# Engineering a nanobody against a DUF3240 protein

The starting design was a 124-residue nanobody that laid its CDR3 loop along a strand of the target, a DUF3240 domain-containing protein from Pseudomonadota.

Target sequence: MPDVLLTLIMPDDIAQHVEDLLLSRPDLVPGFTVSAAEGHGSVVPLVEDTELVAGHAPRTVIRTVGPETAKREVLALIKREMPNANVFYWLIPIIEAKHI

Starting nanobody: QVQLQESGGGLEQAGDSLRLSCAASGLTGRVYLMGWFRQAPGKEREFVAYIDDGTGKLYYTNSVKGRFTISRDNAKNTVYLQMNSLKPEDTAVYYCARALVYYTGGTREFQWYWGQGTQVTVSS

Backbone model:
């Protein structure tokens, strides 16, 4: 199976829970990167009145690279443990990811 | 380079005790979690116990609660696993592990590092 980049985007208030889930499964996620972002679109909808007026909201982005099967298992884990969480994702095939 | 070295594994009888040690060197980032995982033949690697570095809280998988104790000696960069009342089901390769966090350009990166593993075998 080729490697993929899994990107997760979510509201900040659920990010710690998602990070904890990833940390609980180092067999699936040997590492990941967390960054702050500003959401302006529909992929993680603006739901609070202040967000709707401002047209944007703070978001957390998590990225992790690895086998597609492992990343799909991560998605299943998040769905089981946080079934109503406002988490958007995409998978991108990776040509190569290695250390120099 | 981050290097983790386990020691203390061996062959024991059910009911015996064993203490594992894990010394760390070459830590390149901030320690976030430290602990122990194990892998029995034909099984996935599972967590056994870990310490949250920031809070000091200890976590154990259900099957070892009350029997295993995780501890640390920060001066020696060493983490211990005291395993009491061993059962044949505890037979596995035990891996010392640490999750390090790195801060780069306004982002956080989490990375797990592993020792080579030490065999613990418990006969009935």
């Amino acid at each position: 199976m080729p490697d993929v980049l899994l990107t997760l985007i979510m509201p900040d208030d659920i990010a710690q829970h998602v990070e904890d889930l990833l940390l609980s499964r180092p067999d699936l996620v040997p590492g990941f990167t967390v960054s702050a972002a500003e959401g302006h679109g529909s992929v993680v909808p603006l739901v609070e009145d202040t967000e709707l007026v401002a047209g944007h909201a703070p978001r957390t982005v998590i990225r992790t690279v690895g086998p597609e099967t492992a990343k799909r298992e991560v998605l299943a884990l998040i769905k089981r443990e946080m079934p109503n969480a406002n988490v958007f994702y995409w998978l991108i095939p990776i040509i190569e990811a290695k250390h120099i | 380079q981050v290097q983790l070295q386990e020691s203390g594994g061996g062959l024991e009888q059910a009911g015996d005790s064993l203490r594992l040690s894990c010394a760390a060197s070459g830590l390149t980032g901030r320690v976030y979690l430290m602990g122990w995982f194990r892998q029995a033949p034909g099984k996935e690697r599972e967590f056994v116990a870990y310490i949250d570095d920031g809070t000091g809280k200890l976590y154990y998988t259900n099957s070892v609660k009350g029997r295993f104790t995780i501890s640390r000696d920060n001066a020696k960069n060493t983490v211990y696993l005291q395993m009491n009342s061993l059962k044949p089901e505890d037979t596995a390769v035990y891996y010392c592990a640490r999750a390090l966090v790195y801060y780069t350009g306004g982002t956080r990166e989490f990375q797990w590092y592993w020792g080579q593993g030490t065999q613990v075998t418990v006969s009935s």

All structures and outcomes here were computed, and none was verified by experiment. Numbering is sequential along each chain and follows no antibody scheme.

Binder residues R108, F110 and W112 made backbone hydrogen bonds with target V34, F32 and P30, respectively. R108 also formed a salt bridge with target E19, while binder Y32, L33, F110 and W112 gathered around L23 on a target helix. In the framework, F37 and W114 rested against target P26, and E44 paired with target R25. Each mutant was compared with the baseline, the best design up to that point.

## CDR3 and the target strand

For L33F/T107S/F110P/W112F, the model predicted severely impaired binding. No reliable pose emerged. Proline lacks an amide hydrogen, so it may have disrupted the backbone pairing between binder position 110 and target F32, although the other mutations could share the blame.

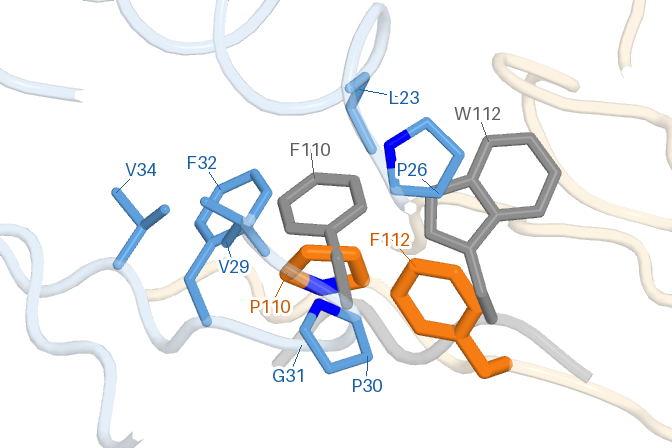
W112F and F110P near target L23, P30 and F32, with old side chains gray, new ones orange and target residues blue. Throughout, dashed lines are the polar contacts of just the one model drawn; the text follows the consensus of the predictions, so the two can differ.

Were the binder to take on R108K/F110L, the expected result would be a large loss of binding. The complex could not be modelled with confidence. Lysine kept the charge and leucine the hydrophobicity, suggesting that shape also mattered, whether arginine's reach toward target E19 or the ring's fit against target L23, F32 and V34.

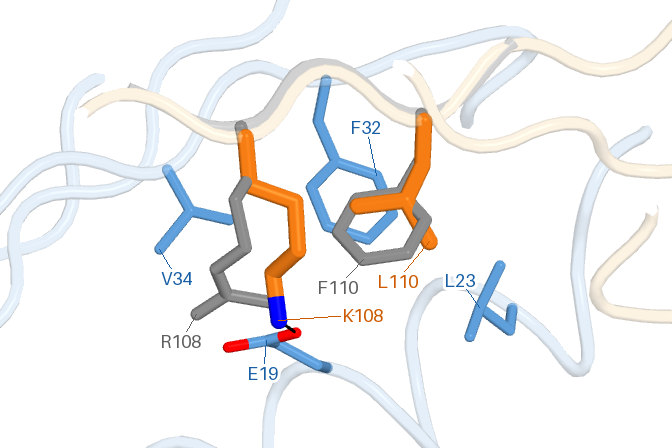
F110L and R108K beside target E19, L23, F32 and V34.

The T107P/R108L/E109Q/F110Y mutant showed greatly reduced predicted binding. Its placement was uncertain, but leucine could not replace the salt bridge to target E19, and tyrosine would have brought a hydroxyl into a hydrophobic patch.

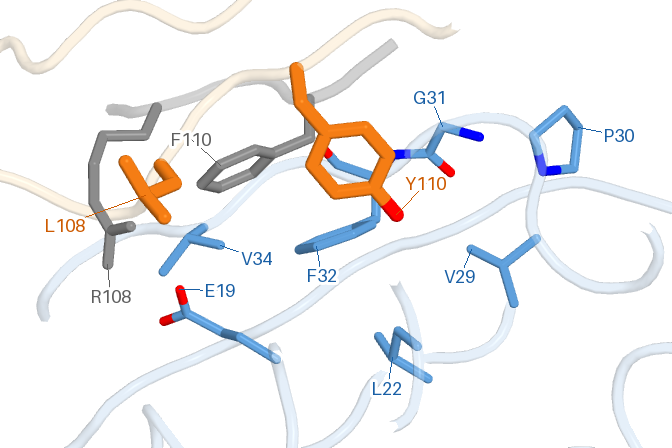
F110Y and R108L laid onto the baseline pose, near target E19, F32 and V34.

Next came Y32R/L33I/T107I/F110H, predicted to be a looser binder than the baseline. Binder R32 still lay against target L23 and gained a salt bridge with target D20. However, H110 lost the packing against target V34, I33 and I107 only grazed the surface, and E44 parted from target R25. These losses apparently outweighed the new charge pair.

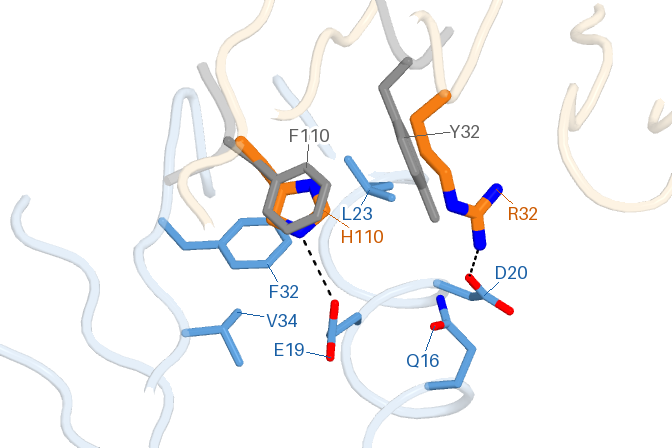
F110H and Y32R with target D20, L23, F32 and V34.

## Around the hydrophobic patch

Against the target, the V101L/E109N form performed worse than the baseline in the model. Binder V101 had made no lasting contact, and E109 had only brushed target F32 and T33. The mutant had no dependable pose, and those sparse contacts did not explain the decline.

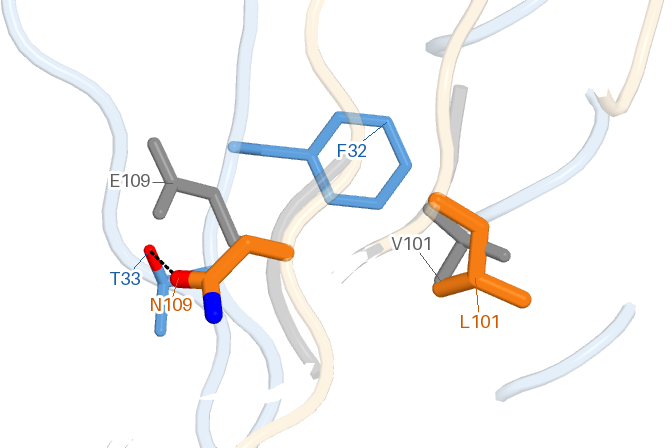
E109N and V101L with target F32 and T33.

Compared with the baseline, A99N/R108F/E109N/F110L produced far looser predicted binding. Its pose was unresolved. Removing both the charge facing target E19 and the aromatic ring at binder position 110 offered a plausible cause.

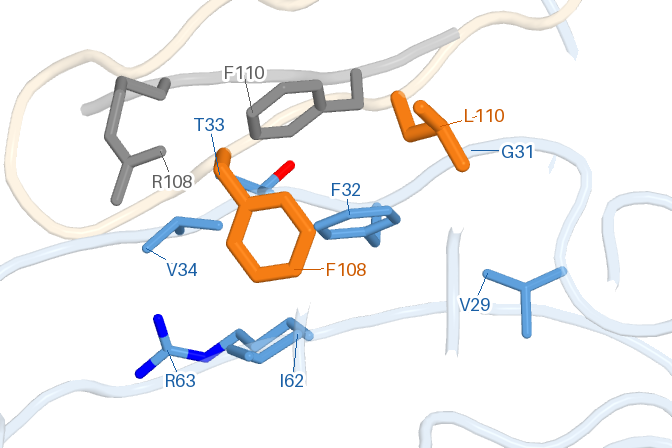
F110L and R108F laid onto the baseline pose, near target F32, T33 and V34.

Model output for A99H/R108Q/E109Y/F110A indicated badly impaired binding. No convincing complex formed. Neutral glutamine could not make a salt bridge with target E19, and alanine was probably too small to cover target L23, F32 and V34.

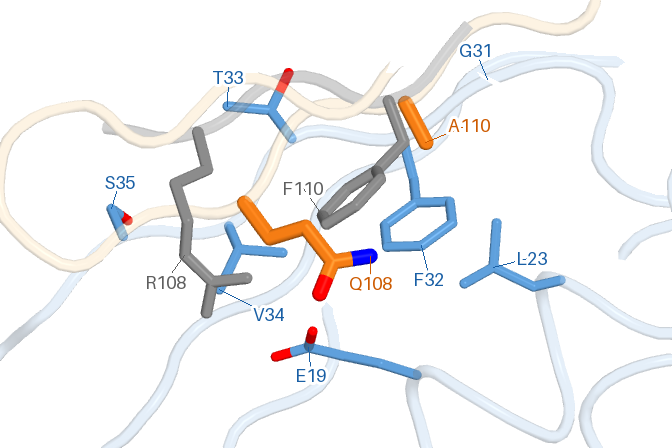
R108Q and F110A laid onto the baseline pose, near target E19, L23 and V34.

With Y32A/E109N, the computed result was a loss of binding. Alanine removed the ring that had leaned on target L23, which may have mattered in this background. Without a trustworthy pose, neither mutation could be singled out.

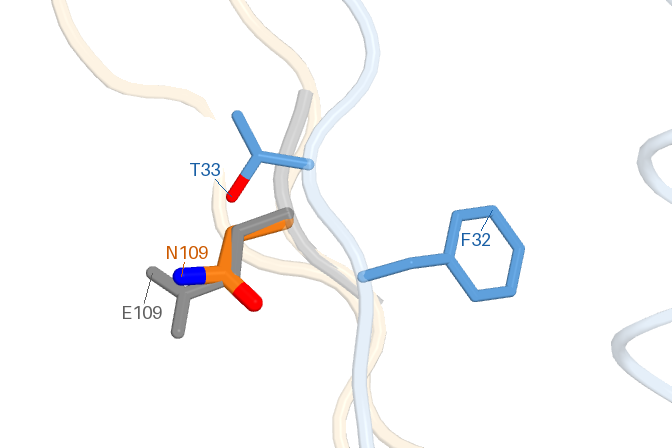
E109N beside target F32 and T33.

The Y32G/F110L/Q111M/W112N mutant showed sharply reduced binding in the model. It could not be placed reliably. The mutations stripped aromatic rings from around target L23 and removed the glutamine that had hydrogen-bonded to the backbone of target P30, probably undermining the core of the interface. The starting design remained the baseline.

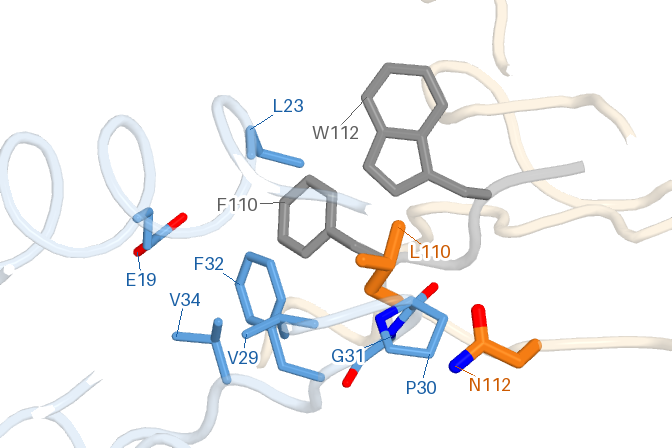
F110L and W112N near target L23, P30, F32 and V34.

## The periphery and the target helix

The M34Q/G106S mutant was evaluated next, and was predicted to bind more tightly than the baseline. Binder position 34 made no persistent target contact before or after, while S106 came into glancing contact with target V34, S35 and A36. This hardly explained the gain, which may have involved loop conformation. Both mutations were carried forward.

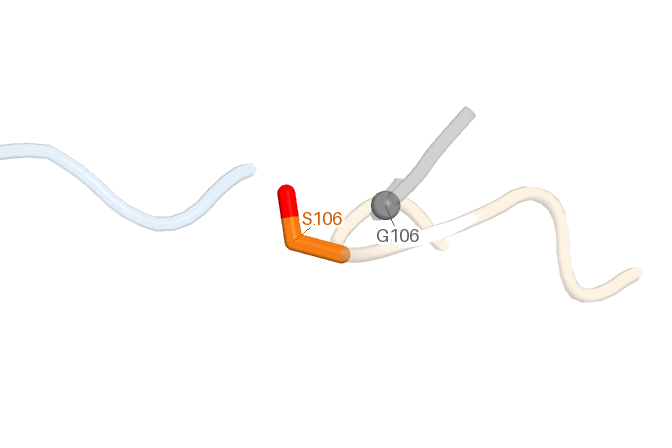
G106S in the binder, with no target residue close enough to draw.

The G54R/Y102R/Y103T/S106G form performed better than that new baseline in the prediction. Where glycine had made no stable contact, R54 in CDR2 formed a salt bridge with D20 on the target helix. Binder positions 102 and 103 stayed out of steady contact, and the restored G106 skimmed target V34 and S35. The bridge was the likeliest contributor, though it was not tested alone. This mutant became the baseline.

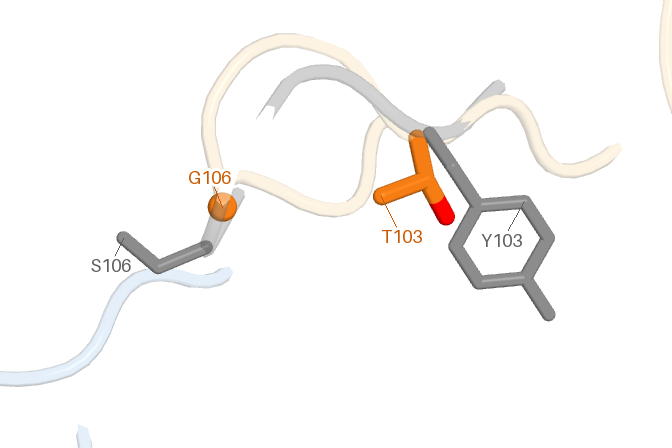
S106G and Y103T in the binder, with no target residue close enough to draw.

Relative to the baseline, Y32D/L33F/A99F/R108W produced much looser modelled binding. No pose was secure. Tryptophan gave up the charge pairing with target E19, aspartate may have been repelled by the acidic helix, and the phenylalanines may have crowded target L23.

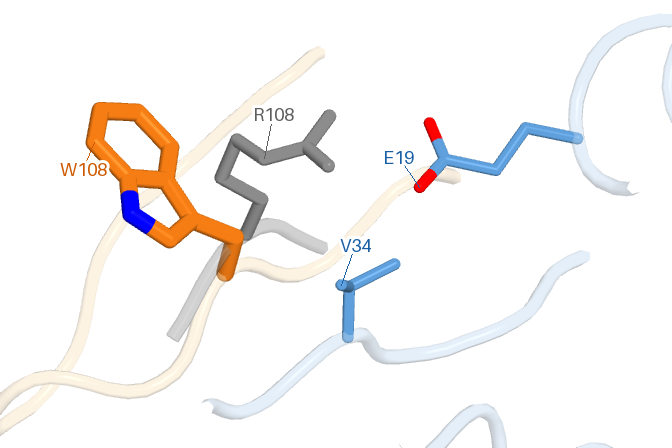
R108W beside target E19 and V34.

For Y32F/R54N, the model reported strongly impaired binding. The binder's new phenylalanine lay against target L23 just as tyrosine had, but N54 lost the salt bridge with target D20 and found no replacement. That contrast pointed to R54N as the more costly mutation.

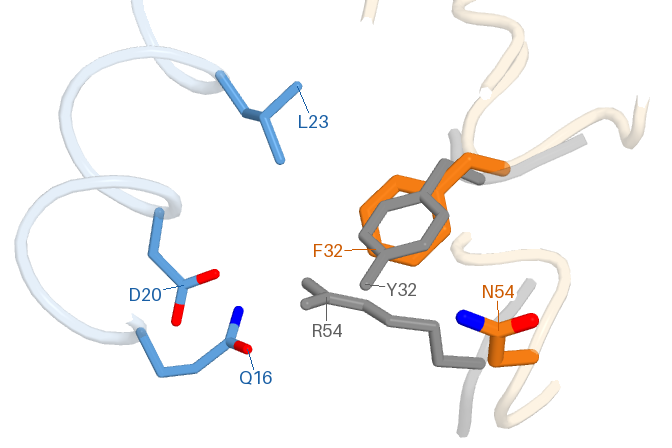
Y32F and R54N with target Q16, D20 and L23.

## The strand edge and its neighbouring loop

Were the binder to adopt R54H/G106F/F110L/Q111S, a large loss of binding would be expected. The bound arrangement was uncertain. Histidine, shorter and mostly neutral, was probably a poor partner for target D20, and the side chains that had engaged target F32 and P30 changed as well.

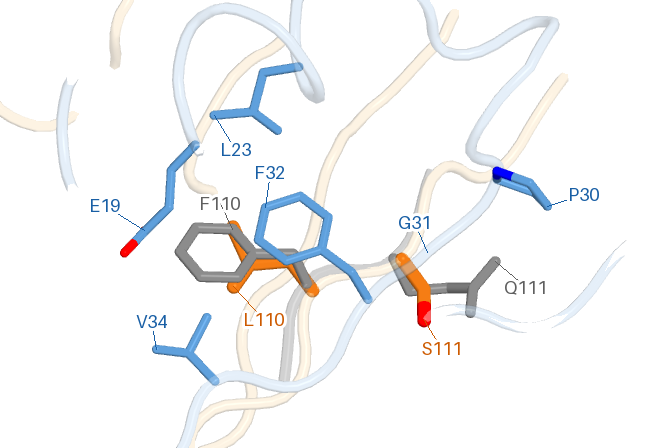
F110L and Q111S near target L23, P30, F32 and V34.

The E109A/W112A mutant showed far weaker computed binding. In the baseline, E109 rested against target T33, and W112 covered target P26 and P30. The mutant lacked a credible pose. Proline rings stack well on aromatic faces, so losing the tryptophan was probably the greater cost.

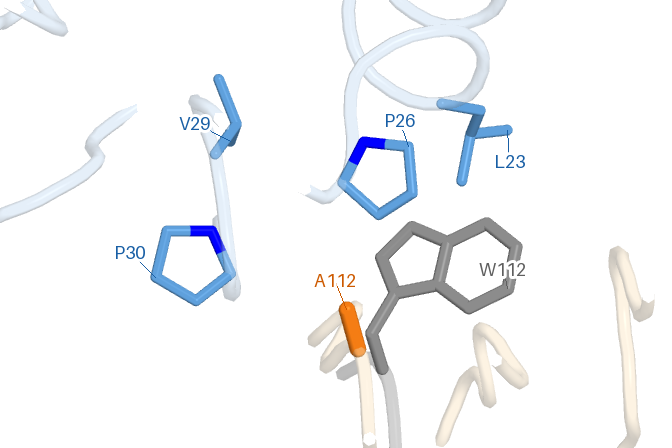
W112A beside target L23, P26, V29 and P30.

When R108E/F110Q was evaluated, it was predicted to be a much looser binder than the baseline. Its position could not be established, but glutamate would have faced target E19 with a like charge, and polar glutamine seemed ill suited to the hydrophobic patch.

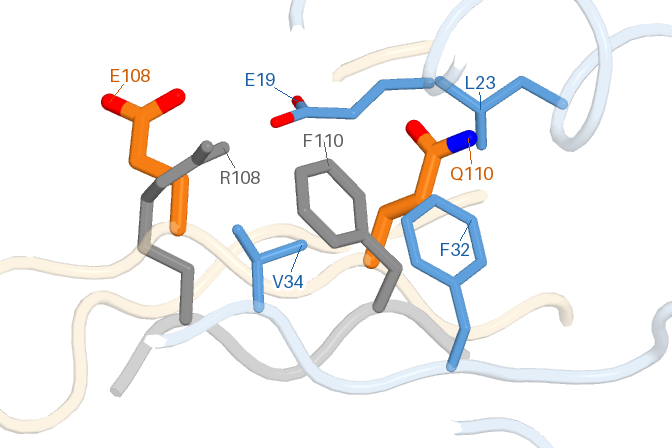
F110Q and R108E laid onto the baseline pose, near target E19, L23, F32 and V34.

Against the target, the Y32A/L58I/V101L/E109N form was predicted to perform better than the baseline. Where E109 had simply rested against target T33, the amide-bearing N109 hydrogen-bonded to that residue and to the backbone of target F32. Binder A32 gave up the contact with target L23, and positions 58 and 101 still made no sustained contact. All four mutations were kept.

Y32A/E109N and V101L/E109N had each lowered predicted binding in the starting design. Perhaps R54 now held the target helix well enough to make Y32 dispensable and let N109 settle against the strand, although L58I and the other accumulated mutations could also have contributed.

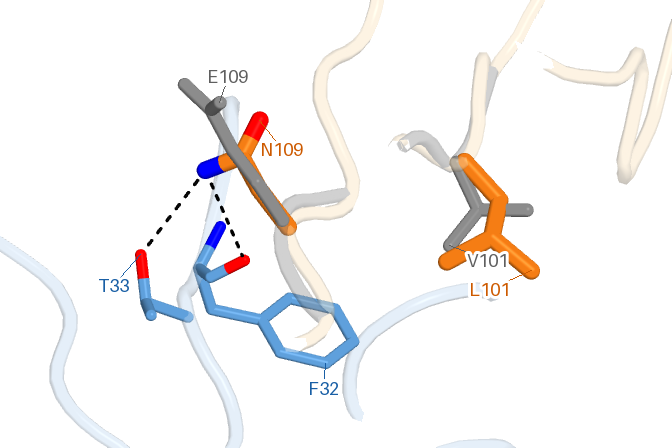
E109N and V101L shown with target F32 and T33.

## The whole interface

That mutant was the best design overall, with predicted binding far better than at the start. It carried Y32A/M34Q/G54R/L58I/V101L/Y102R/Y103T/E109N.

Final nanobody: QVQLQESGGGLEQAGDSLRLSCAASGLTGRVALQGWFRQAPGKEREFVAYIDDRTGKIYYTNSVKGRFTISRDNAKNTVYLQMNSLKPEDTAVYYCARALLRTTGGTRNFQWYWGQGTQVTVSS

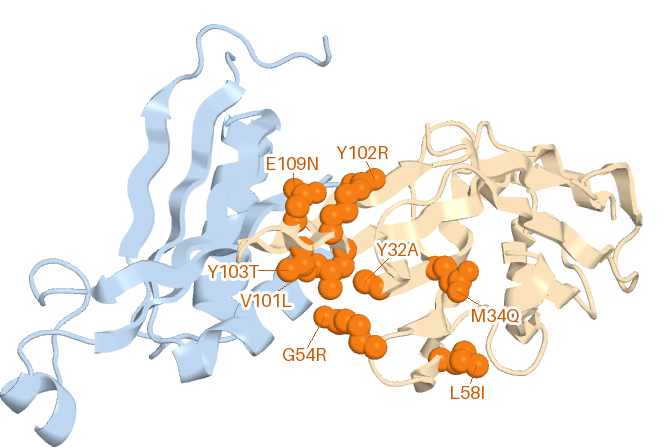
The final complex, with the target pale blue, the binder pale orange and side chains that differ from the start as orange spheres.

The predictions favored a binder whose CDR3 backbone paired with target P30, F32 and V34. Along that stretch they favored phenylalanine at 110 for the hydrophobic patch, glutamine at 111 for the backbone of target P30, and tryptophan at 112 for the target's prolines, supported by binder L33, F37 and W114. Arginines at 108 and 54 matched target E19 and D20, while asparagine at 109 suited the strand only in the final combination.

The predictions disfavored mutants that replaced R108, F110, W112 or the acquired R54, even when the substitutions were conservative. Because mutations always came in groups, these individual roles remain inferences. The pattern they suggest is to preserve the aromatic core and backbone pairing, then add complementary charges and hydrogen bonds around them.